Target: thioesterase domain-containing protein from Aquisalinus: MSDTPAQPDDQKLEIGDDLPDFILPMMEASRQFIQNEHNLFARLKTFRPTRIMRGQADFSITVPADFSAAPADSGGQVIHGGIFTILLDTILAYTVWTRLDRFMPIATINLKTDYLGHAEPEQAIKVMAQCEGIADDVAFCSGKAVCAGTGDVIALAEGTFMVGTKGRSSASRL

Starting binder, a 71-residue minibinder and the first template: REERRERVRRRAKEFLKMMREAEDIVERHIASGSFTAASLRNNPELRFAYYLLKSVDNLGFFESESILDYL

Computed backbone of the complex, before any changes:
């Protein structure tokens, strides 16, 4: 039995000193609002922030075999690369919100994902993301997913997001 | 600590109310046949409600635990 009393590594969360006040309440509200069948992330074994700071978000992730590509001919299962595009879209969005003075709806304009490696089911994955900046209501973000144990890169992402209603509102996308 | 946790909980309830009100607004427009591109263009209340819900759809989250457990 471990003698580590209160905070296992998978439960640690580093919270930045100048994180906007609405972030933690928004995260908790979204957890309570999203019902089982409408939250794709409810099927992940782990999807947990480890660091949330102004302009930065890091997550610890494990993906169950349910998200595997077709069974490997040579043995091991490989997680479908598309899951990382979905994960990075969400995590980049968090980094945008951490730069805002108040909550504003945002929307993905584009997301580019480079699939550079693979992950196996149950493998510990780290996602590290940042919002590089916001100009004229467009946020610019980047991030990556790596194997936690080796540091091998699984995917890289770059994306842009529309912020708020001034200039280019999210409603104008319709 | 306990004060921070309670402040986060209280503000989360405010966000939840806003999210549920947005859901009601959008559902009423769908039911009445007034959920259109023109309505989104010309109705700030509907536009905010719709895009708030779209933003919530993009949120990633803890699978099983509340953020309050980390405060």
């Amino acid at each position: 039995m471990s003698d580590t009393p209160a905070q296992p590594d998978d439960q640690k969360l580093e919270i930045g000193d100048d994180l906007p006040d609405f972030i933690l309440p928004m995260m908790e509200a979204s957890r309570q609002f999203i019902q089982n069948e409408h939250n794709l992330f409810a099927r992940l074994k782990t999807f947990r922030p480890t660091r949330i700071m102004r302009g930065q978000a890091d997550f610890s992730i494990t993906v169950p075999a349910d998200f595997s590509a077709a069974p490997a001919d040579s043995g091991g299962q490989v997680i479908h690369g598309g899951i990382f595009t979905i994960l990075l879209d969400t995590i980049l969005a968090y980094t945008v919100w951490t730069r805002l003075d108040r909550f504003m709806p945002i929307a993905t304009i584009n997301l580019k994902t480079d699939y550079l490696g693979h992950a196996e089911p149950e493998q510990a994955i780290k996602v590290m993301a940042q919002c590089e900046g916001i100009a004229d209501d467009v946020a610019f973000c980047s991030g990556k997913a790596v194997c936690a144990g080796t540091g091998d890169v699984i995917a890289l992402a770059e994306g842009t997001f529309m912020v708020g209603t001034k200039g280019r509102s999210s409603a104008s996308r319709l | 600590r306990e004060e921070r946790r309670e402040r986060v909980r209280r503000r989360a309830k405010e966000f939840l109310k806003m999210m549920r009100e947005a859901e009601d607004i959008v559902e009423r427009h769908i039911a009445s046949g007034s959920f259109t591109a023109a309505s989104l263009r010309n109705n700030p209340e509907l536009r905010f409600a719709y895009y708030l819900l779209k933003s919530v759809d993009n949120l990633g989250f803890f699978e099983s635990e509340s953020i309050l457990d980390y405060l």

All structures and binding effects below are computed predictions; nothing here has been measured.

## Round 1: Y51V + V56M + N58S

Classify the effect of Y51V + V56M + N58S on interface affinity: enhancing, neutral, or detrimental?

Prediction: Detrimental. The template stays as it is.

All three positions lie on the binder's helix 3. In the template, Y51 rests on target P105, and V56 sits against target F33 and I34. V51 still meets P105, but M56 only grazes M26, S30 and I34, and F61 loses target M27. S58 gains a backbone H-bond to target T90. A likely reason is that the looser fit at 56 costs more than this bond returns, though the three mutations can't be separated.

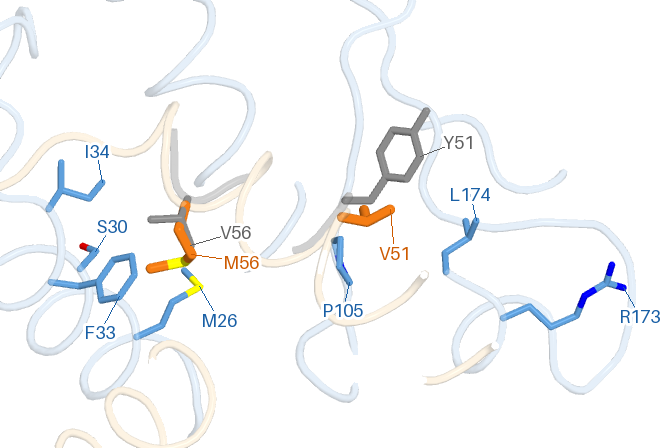
Y51V and V56M, with old side chains in gray, new ones in orange and target residues in blue, including F33, I34 and P105. Dashes in these pictures mark polar contacts in a single prediction; only those that persist from model to model count as bonds in the text.

## Round 2: S55K + L68E + Y70I

What's the binding verdict on S55K + L68E + Y70I?

Prediction: Unfavorable: weaker binding. The template is kept.

S55, on helix 3, lies against target W97. K55 keeps that contact and adds a salt bridge with target D89, an H-bond to T108, and contacts with I106 and F161. In the binder's C-terminal tail, L68 gives up target E28 and Y70 gives up L13; neither replacement holds any steady contact. The whole pose also shifts. Perhaps the new charge pairing at 55 doesn't pay for what the tail loses.

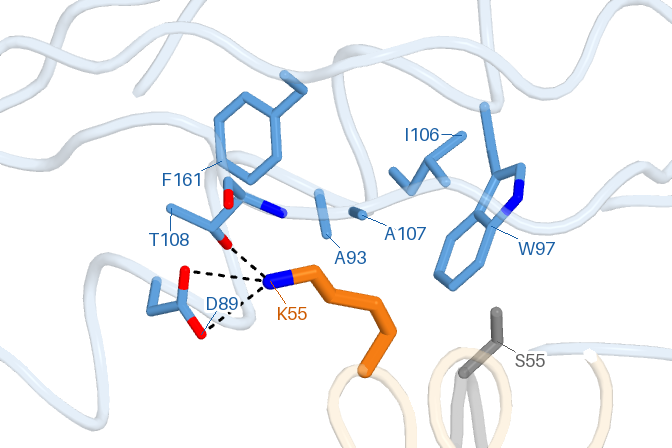
S55K beside target residues D89, W97, I106, T108 and F161.

## Round 3: M19F + F48Y + D57L

M19F + F48Y + D57L: what's the verdict?

Prediction: Favourable: binding improves. All three mutations enter the template.

M19, on helix 1, touches target A29 and F33; F19 keeps both and adds S30. On helix 3, Y48 holds the old contact with target P105 and reaches S169 and A171. D57 has no steady target contact, while L57 lies against F33. V56 loses I34, but N58 gains an H-bond to target D89. The likely theme is more nonpolar surface facing F33, from both F19 and L57. No single mutation can claim the gain.

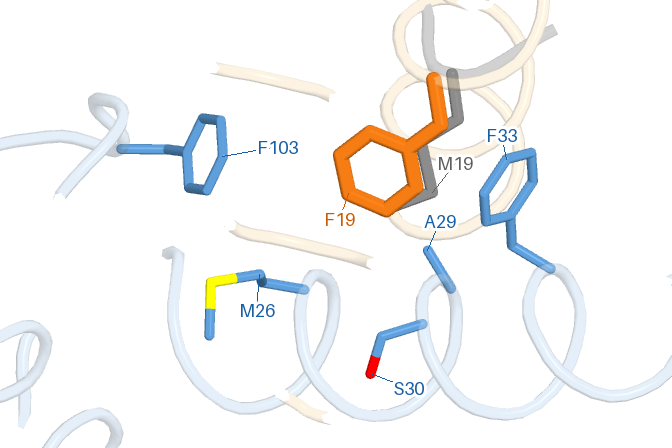
M19F beside target residues A29, S30 and F33.

## Round 4: L59M

Classify the effect of L59M on interface affinity: enhancing, neutral, or detrimental?

Prediction: Neutral. The template doesn't change.

L59 sits just after helix 3, against target Y94 and W97. M59 keeps both and adds S30. Elsewhere, Y70 picks up target R48, and N58 drops its H-bond to D89. Leucine and methionine are both nonpolar and similar in size, which probably explains why so little changes.

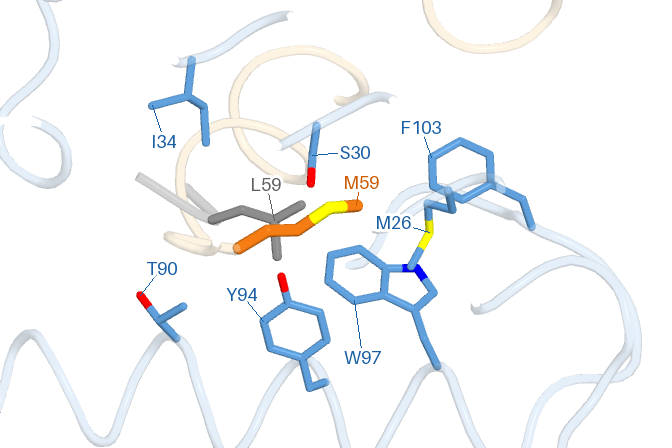
L59M beside target residues S30, Y94 and W97.

## Round 5: A12V + G60Y

What's the binding verdict on A12V + G60Y?

Prediction: Unfavorable: weaker binding. The template is kept.

A12, on helix 1, touches target P25, E28 and A29, and V12 touches the same three. G60, in the loop after helix 3, only brushes I34, N39 and F41; Y60 finds no steady partner at all. Nearby contacts suffer too: V8 loses target L24, R11 loses its H-bond to the backbone of D21, and N58 loses its backbone H-bond to T90. Plausibly, the bulk added at one or both positions disturbs the fit around it.

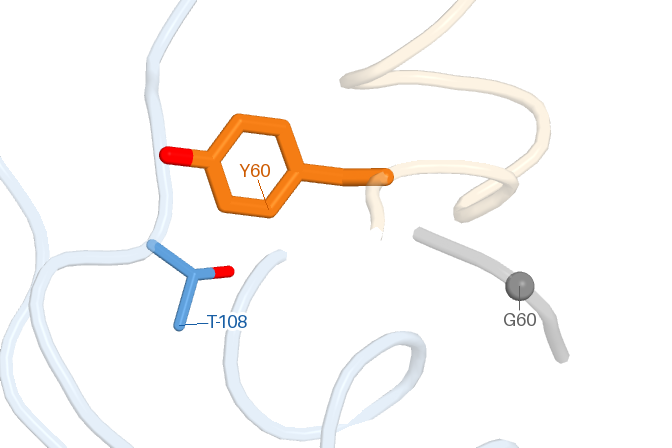
G60Y near target residue T108, with the old binder laid onto the new pose.

## Round 6: R4A + Y48V + F62Y

R4A + Y48V + F62Y: what's the verdict?

Prediction: Unfavourable, with weaker binding. The template stands.

Y48 covers target P105, S169 and A171, whereas V48 only grazes P105. R4, near the start of helix 1, has slight contact with I15 and L24, and A4 has none. At 62, in the tail, both rings merely skim target F47. N58 loses its H-bond to D89, but that also happens in round 4, where predicted binding holds. The smaller side chain at 48 is the likeliest cost, though the grouping leaves this open.

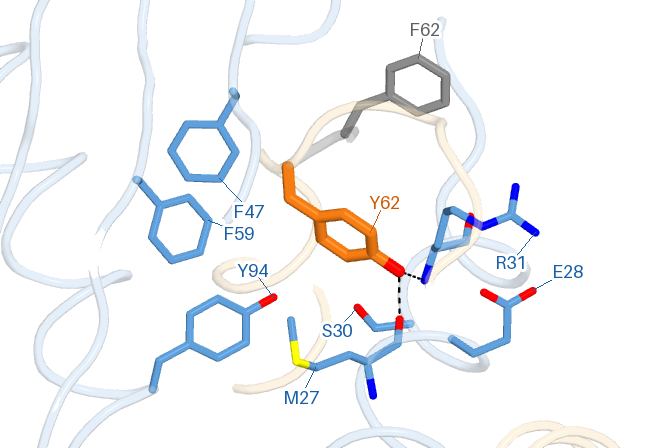
F62Y near target residues including F47, R31 and Y94.

## Round 7: E23H + F61W

Classify the effect of E23H + F61W on interface affinity: enhancing, neutral, or detrimental?

Prediction: Neutral. The template doesn't change.

E23, toward the end of helix 1, lies against target F33 but close to E37, which carries the same charge. H23 keeps F33 and removes that clash of charges. In the tail, F61 touches target F41, while W61 makes no steady contact. The relief at 23 may offset the loss at 61, but the pair isn't tested apart.

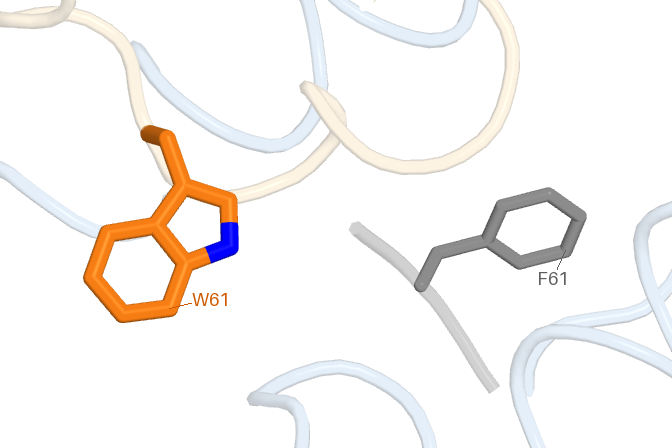
F61W, with the old binder laid onto the new pose and no target residue close enough to be drawn.

## Round 8: Y70L

What's the binding verdict on Y70L?

Prediction: Indifferent: no real change. The template is kept.

Y70, almost at the binder's C-terminus, touches target L13. L70 turns instead to R48 and P49. Its neighbors adjust: F62 gains target L44, and I67 swaps L13 for M27. Contacts are traded rather than simply lost, which fits an even result. Here, at least, the tyrosine ring isn't essential.

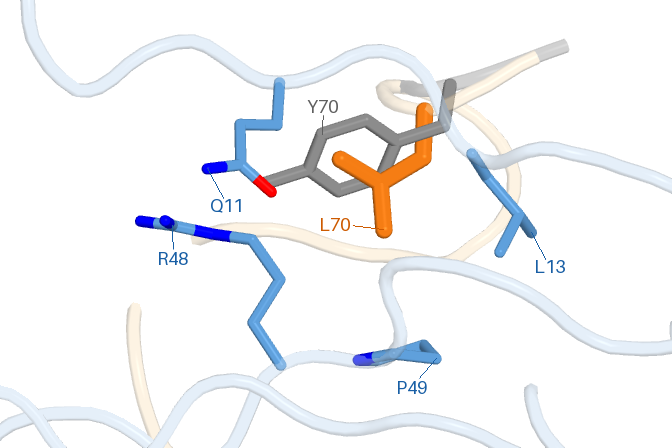
Y70L beside target residues L13, R48 and P49.

## Round 9: F15M + Y51L + I67M

F15M + Y51L + I67M: what's the verdict?

Prediction: Unfavourable, with weaker binding. The template stands.

F15 sits on helix 1 among target F22, P25, M26 and F103; M15 loses F22. On helix 3, Y51 touches target L174, and L51 moves to P105. In the tail, M67 trades target L13 for M27 and keeps both its contact and its backbone H-bond with E28. Two aromatic rings are gone, and that may be the cost, but three mutations share the result.

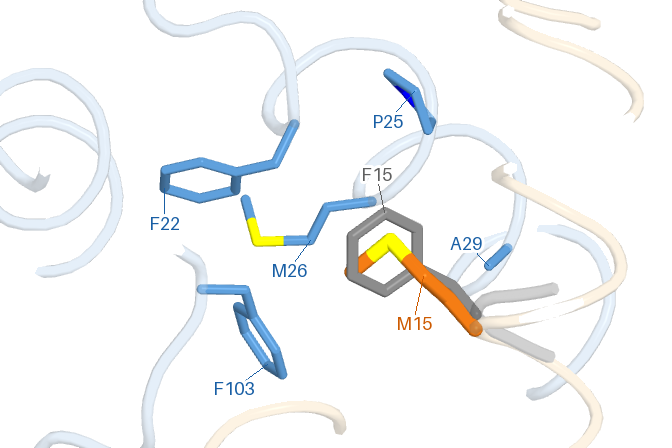
F15M beside target residues F22, P25, M26 and F103.

## Round 10: I67V

Classify the effect of I67V on interface affinity: enhancing, neutral, or detrimental?

Prediction: Neutral. The template doesn't change.

I67 touches target L13 and E28 and makes a backbone H-bond to E28. V67 keeps only the side-chain contact with E28. Further along the tail, Y70 gains target Q11 and L71 gains L24. Valine is slightly smaller but still nonpolar, and these new tail contacts may make up for what it gives away.

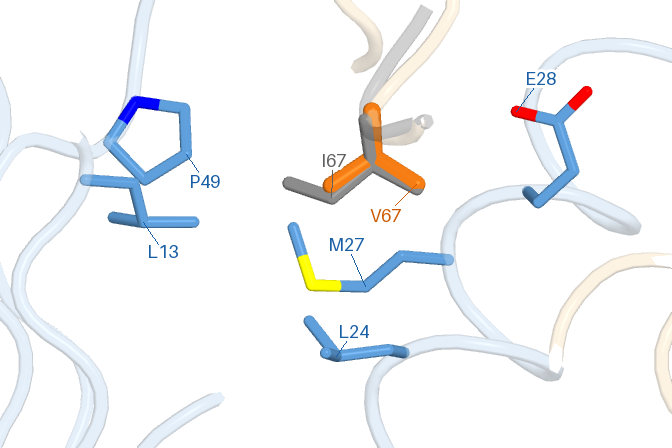
I67V beside target residues L13, L24 and E28.

## Round 11: R20Y + L57P + L68N

What's the binding verdict on R20Y + L57P + L68N?

Prediction: Unfavorable: weaker binding. The template is kept.

Y20, on helix 1, keeps R20's contact with target F33 and adds an H-bond to N36. On helix 3, L57 also lies against F33, but P57 only skims I34 and N39. N68 loses the slight touch L68 has with E28. N58, right beside the proline, loses both its H-bond to D89 and its backbone H-bond to T90. Proline disrupts helices, so L57P is the natural suspect, though not an isolated one.

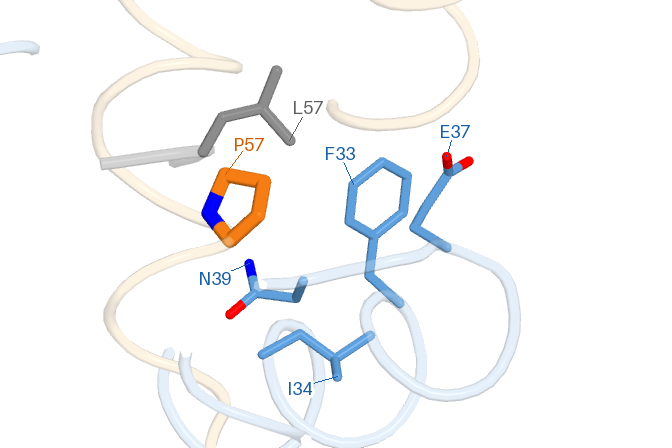
L57P beside target residues F33, I34 and N39.

## Round 12: F62A

F62A: what's the verdict?

Prediction: Favourable: binding improves. F62A joins the template.

F62 only grazes target F47, despite its large ring. A62 settles against target T46, and Y70 gains R48. N58 loses its H-bond to D89, as in several earlier rounds. This mutation is alone, so the gain belongs to it. A small side chain probably suits this spot better than a large ring with little to hold, and the tyrosine of round 6 does no better at finding partners.

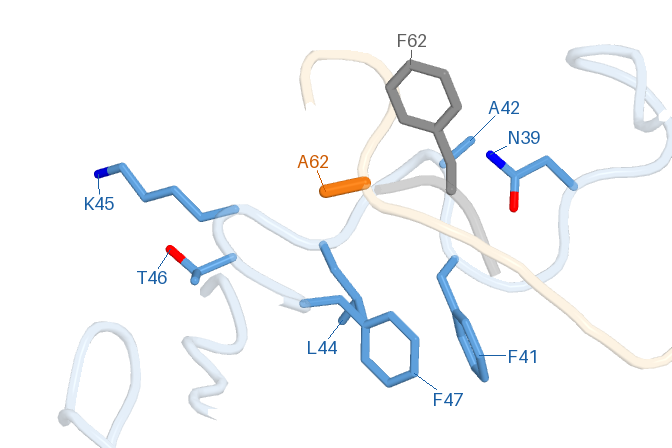
F62A near target residues including T46, F47 and L44.

## Round 13: L16F + F61N + Y70F

Classify the effect of L16F + F61N + Y70F on interface affinity: enhancing, neutral, or detrimental?

Prediction: Detrimental. The template stays as it is.

F16, on helix 1, keeps L16's contacts with target Q32 and F33. F61 touches target R31 and makes a backbone H-bond to N39; N61 instead uses its side chain to H-bond to the backbone of F41 and L44. F70 keeps target L13 but swaps R48 and P49 for K12. The pose shifts as well. Putting a polar side chain in place of the nonpolar ring at 61 is a plausible cost, but the three can't be told apart.

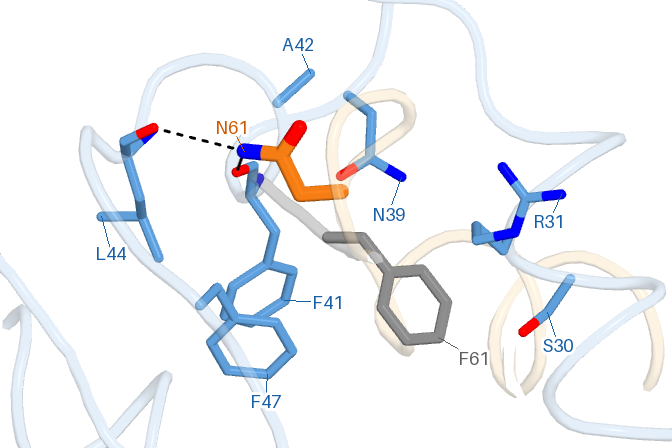
F61N beside target residues R31, N39, F41 and L44.

## Round 14: L59M

What's the binding verdict on L59M, now that the template carries A62?

Prediction: Indifferent: no real change. The template is kept.

M59 keeps L59's contacts with target Y94 and W97 and adds M26 and S30, while F61 gains P49. The extra contacts bring no predicted benefit, and the contacts alone don't say why. As in round 4, one nonpolar side chain seems to stand in for another.

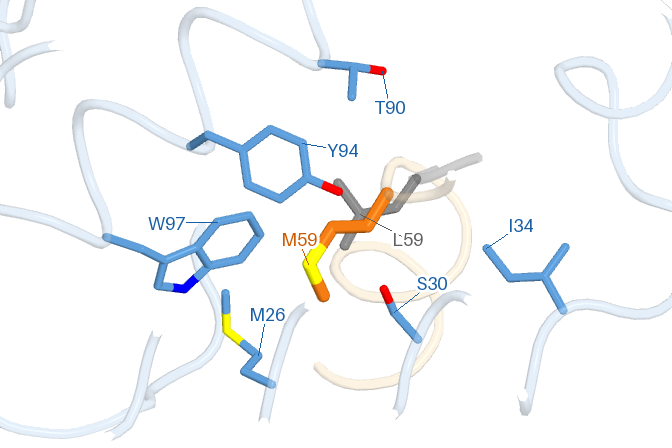
L59M beside target residues M26, S30, Y94 and W97.

## Round 15: R11E + E63P

R11E + E63P: what's the verdict?

Prediction: Favourable: binding improves. Both mutations enter the template.

R11, on helix 1, H-bonds to the backbone of target D21 and touches D21, F22 and P25. E11 keeps only P25. In the tail, E63 has no steady target contact, whereas P63 lies against P49. F19 and V56 both lose S30. Contacts fall at 11 and grow at 63, so the nonpolar match between P63 and P49 is the likelier source of the gain, but neither mutation is tested alone.

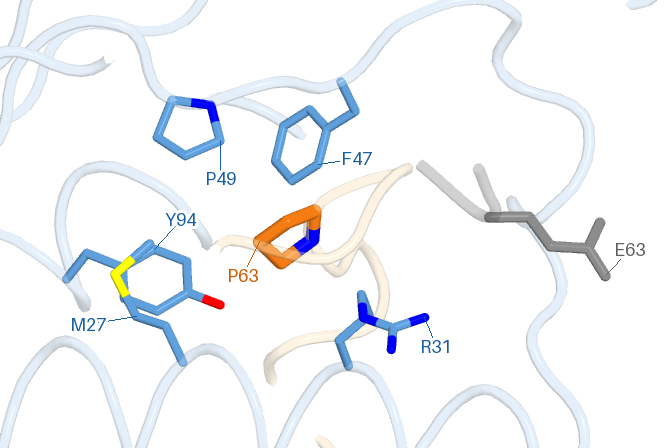
E63P beside target residues F47 and P49, with the old binder laid onto the new pose.

## Round 16: Y51W + F61W + I67F

Classify the effect of Y51W + F61W + I67F on interface affinity: enhancing, neutral, or detrimental?

Prediction: Detrimental. The template stays as it is.

F61 now sits among target F41, L44, F47, I83, I86, L87 and T90. W61 keeps only F41, F47 and T90. W51 trades A171 and L174 for P105 and I106, with a side-chain H-bond to the backbone of I106. F67 gains P49 and E28 contacts but loses the backbone H-bond to E28. Tryptophan may be too large for the nonpolar pocket around 61; in round 7, F61 has far fewer contacts to lose.

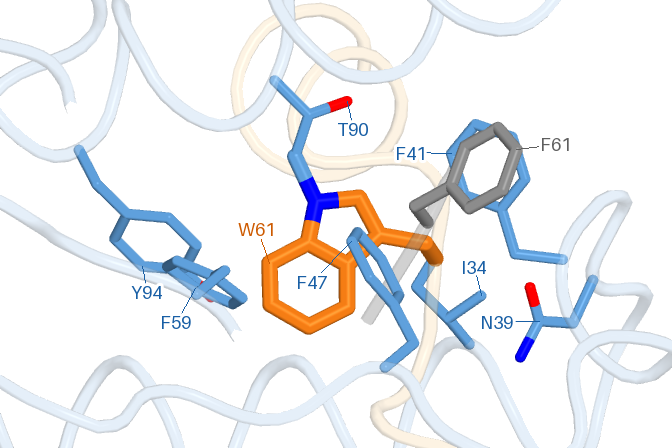
F61W beside target residues F41, F47 and T90.

## Round 17: E23K + L59M

What's the binding verdict on E23K + L59M?

Prediction: Indifferent: no real change. The template is kept.

K23 keeps E23's contact with target F33 and forms a salt bridge with E37. M59 keeps target T90, Y94 and W97 and adds a backbone H-bond to T90. Both changes look helpful on paper, yet the prediction doesn't move. Perhaps a charge pair at the surface earns little because water already serves both charges well.

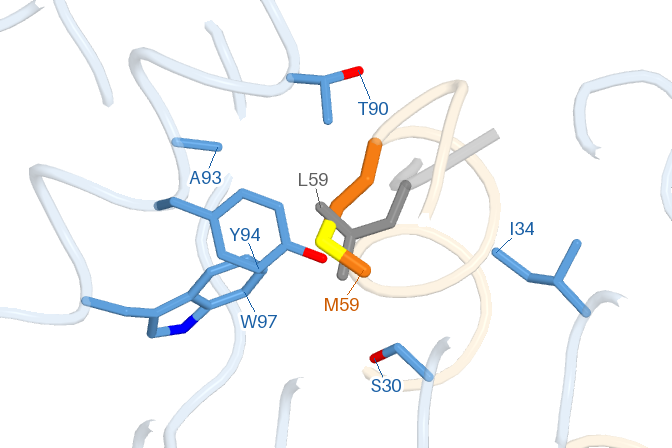
L59M beside target residues T90, Y94 and W97.

## Round 18: E23K + E27D + L52T

E23K + E27D + L52T: what's the verdict?

Prediction: Neutral. Binding's unchanged, and so is the template.

K23 again keeps target F33 and pairs with E37. Position 27, also on helix 1, has no steady target contact with either acid. On helix 3, T52 still touches F103, as L52 does. F19 regains S30, and Y51 adds P105 and T165. With the main contacts preserved, an even result is unsurprising.

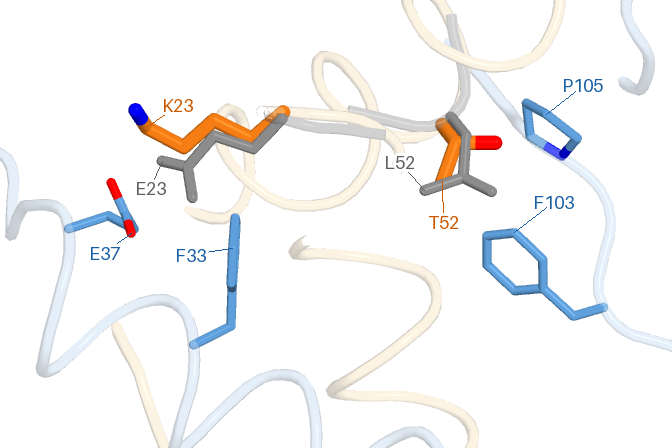
E23K and L52T beside target residues F33, E37 and F103.

The best design is the template from round 15, carrying R11E, M19F, F48Y, D57L, F62A and E63P: REERRERVRREAKEFLKMFREAEDIVERHIASGSFTAASLRNNPELRYAYYLLKSVLNLGFAPSESILDYL

Its predicted binding is far better than the starting design's, and its modelled interface is confident.

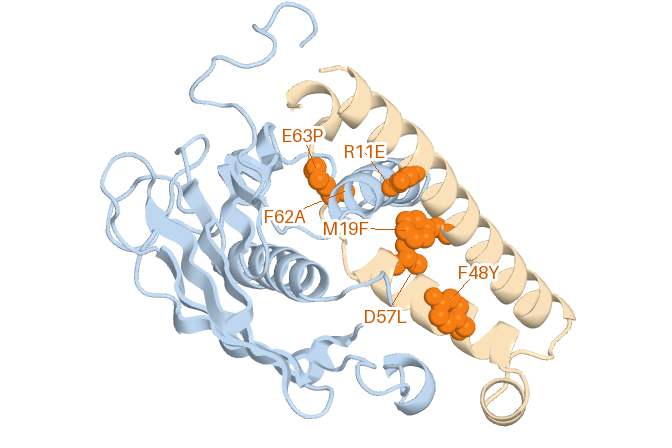
The whole final complex, with the target in pale blue, the binder in pale orange and the side chains that differ from the start as orange spheres.

## What this target wants from a binder

The predictions favor a nonpolar face on helix 1. F15 meets target F22, P25, M26 and F103, while L16 and F19 lie along F33. Small A12 fits beside P25, E28 and A29. Swaps at 12, 15 and 16 appear only in weaker groups, so keeping these residues is favored, not proven.

On helix 3, tyrosine is favored at 48 and 51, near P105, A171 and L174. Every replacement tried at 51 sits in a weaker group. V56 and L57 support the F33 side, and proline at 57 is best avoided.

In the tail, F61 fills a nonpolar pocket, where asparagine and tryptophan offer no predicted gain. Position 62 wants a small side chain, the clearest single-mutation lesson here. P63 beside P49 looks useful, but it arrives with R11E. Positions 59 and 67 need a nonpolar side chain: methionine serves at 59 and valine at 67, while larger changes at 67 appear only in weaker groups. Position 70 accepts tyrosine or leucine.

Position 23 tolerates glutamate, histidine or lysine, so charge pairing with E37 is no shortcut. Overall, the predictions favor well-fitted nonpolar contacts over added bulk or extra polar bonds.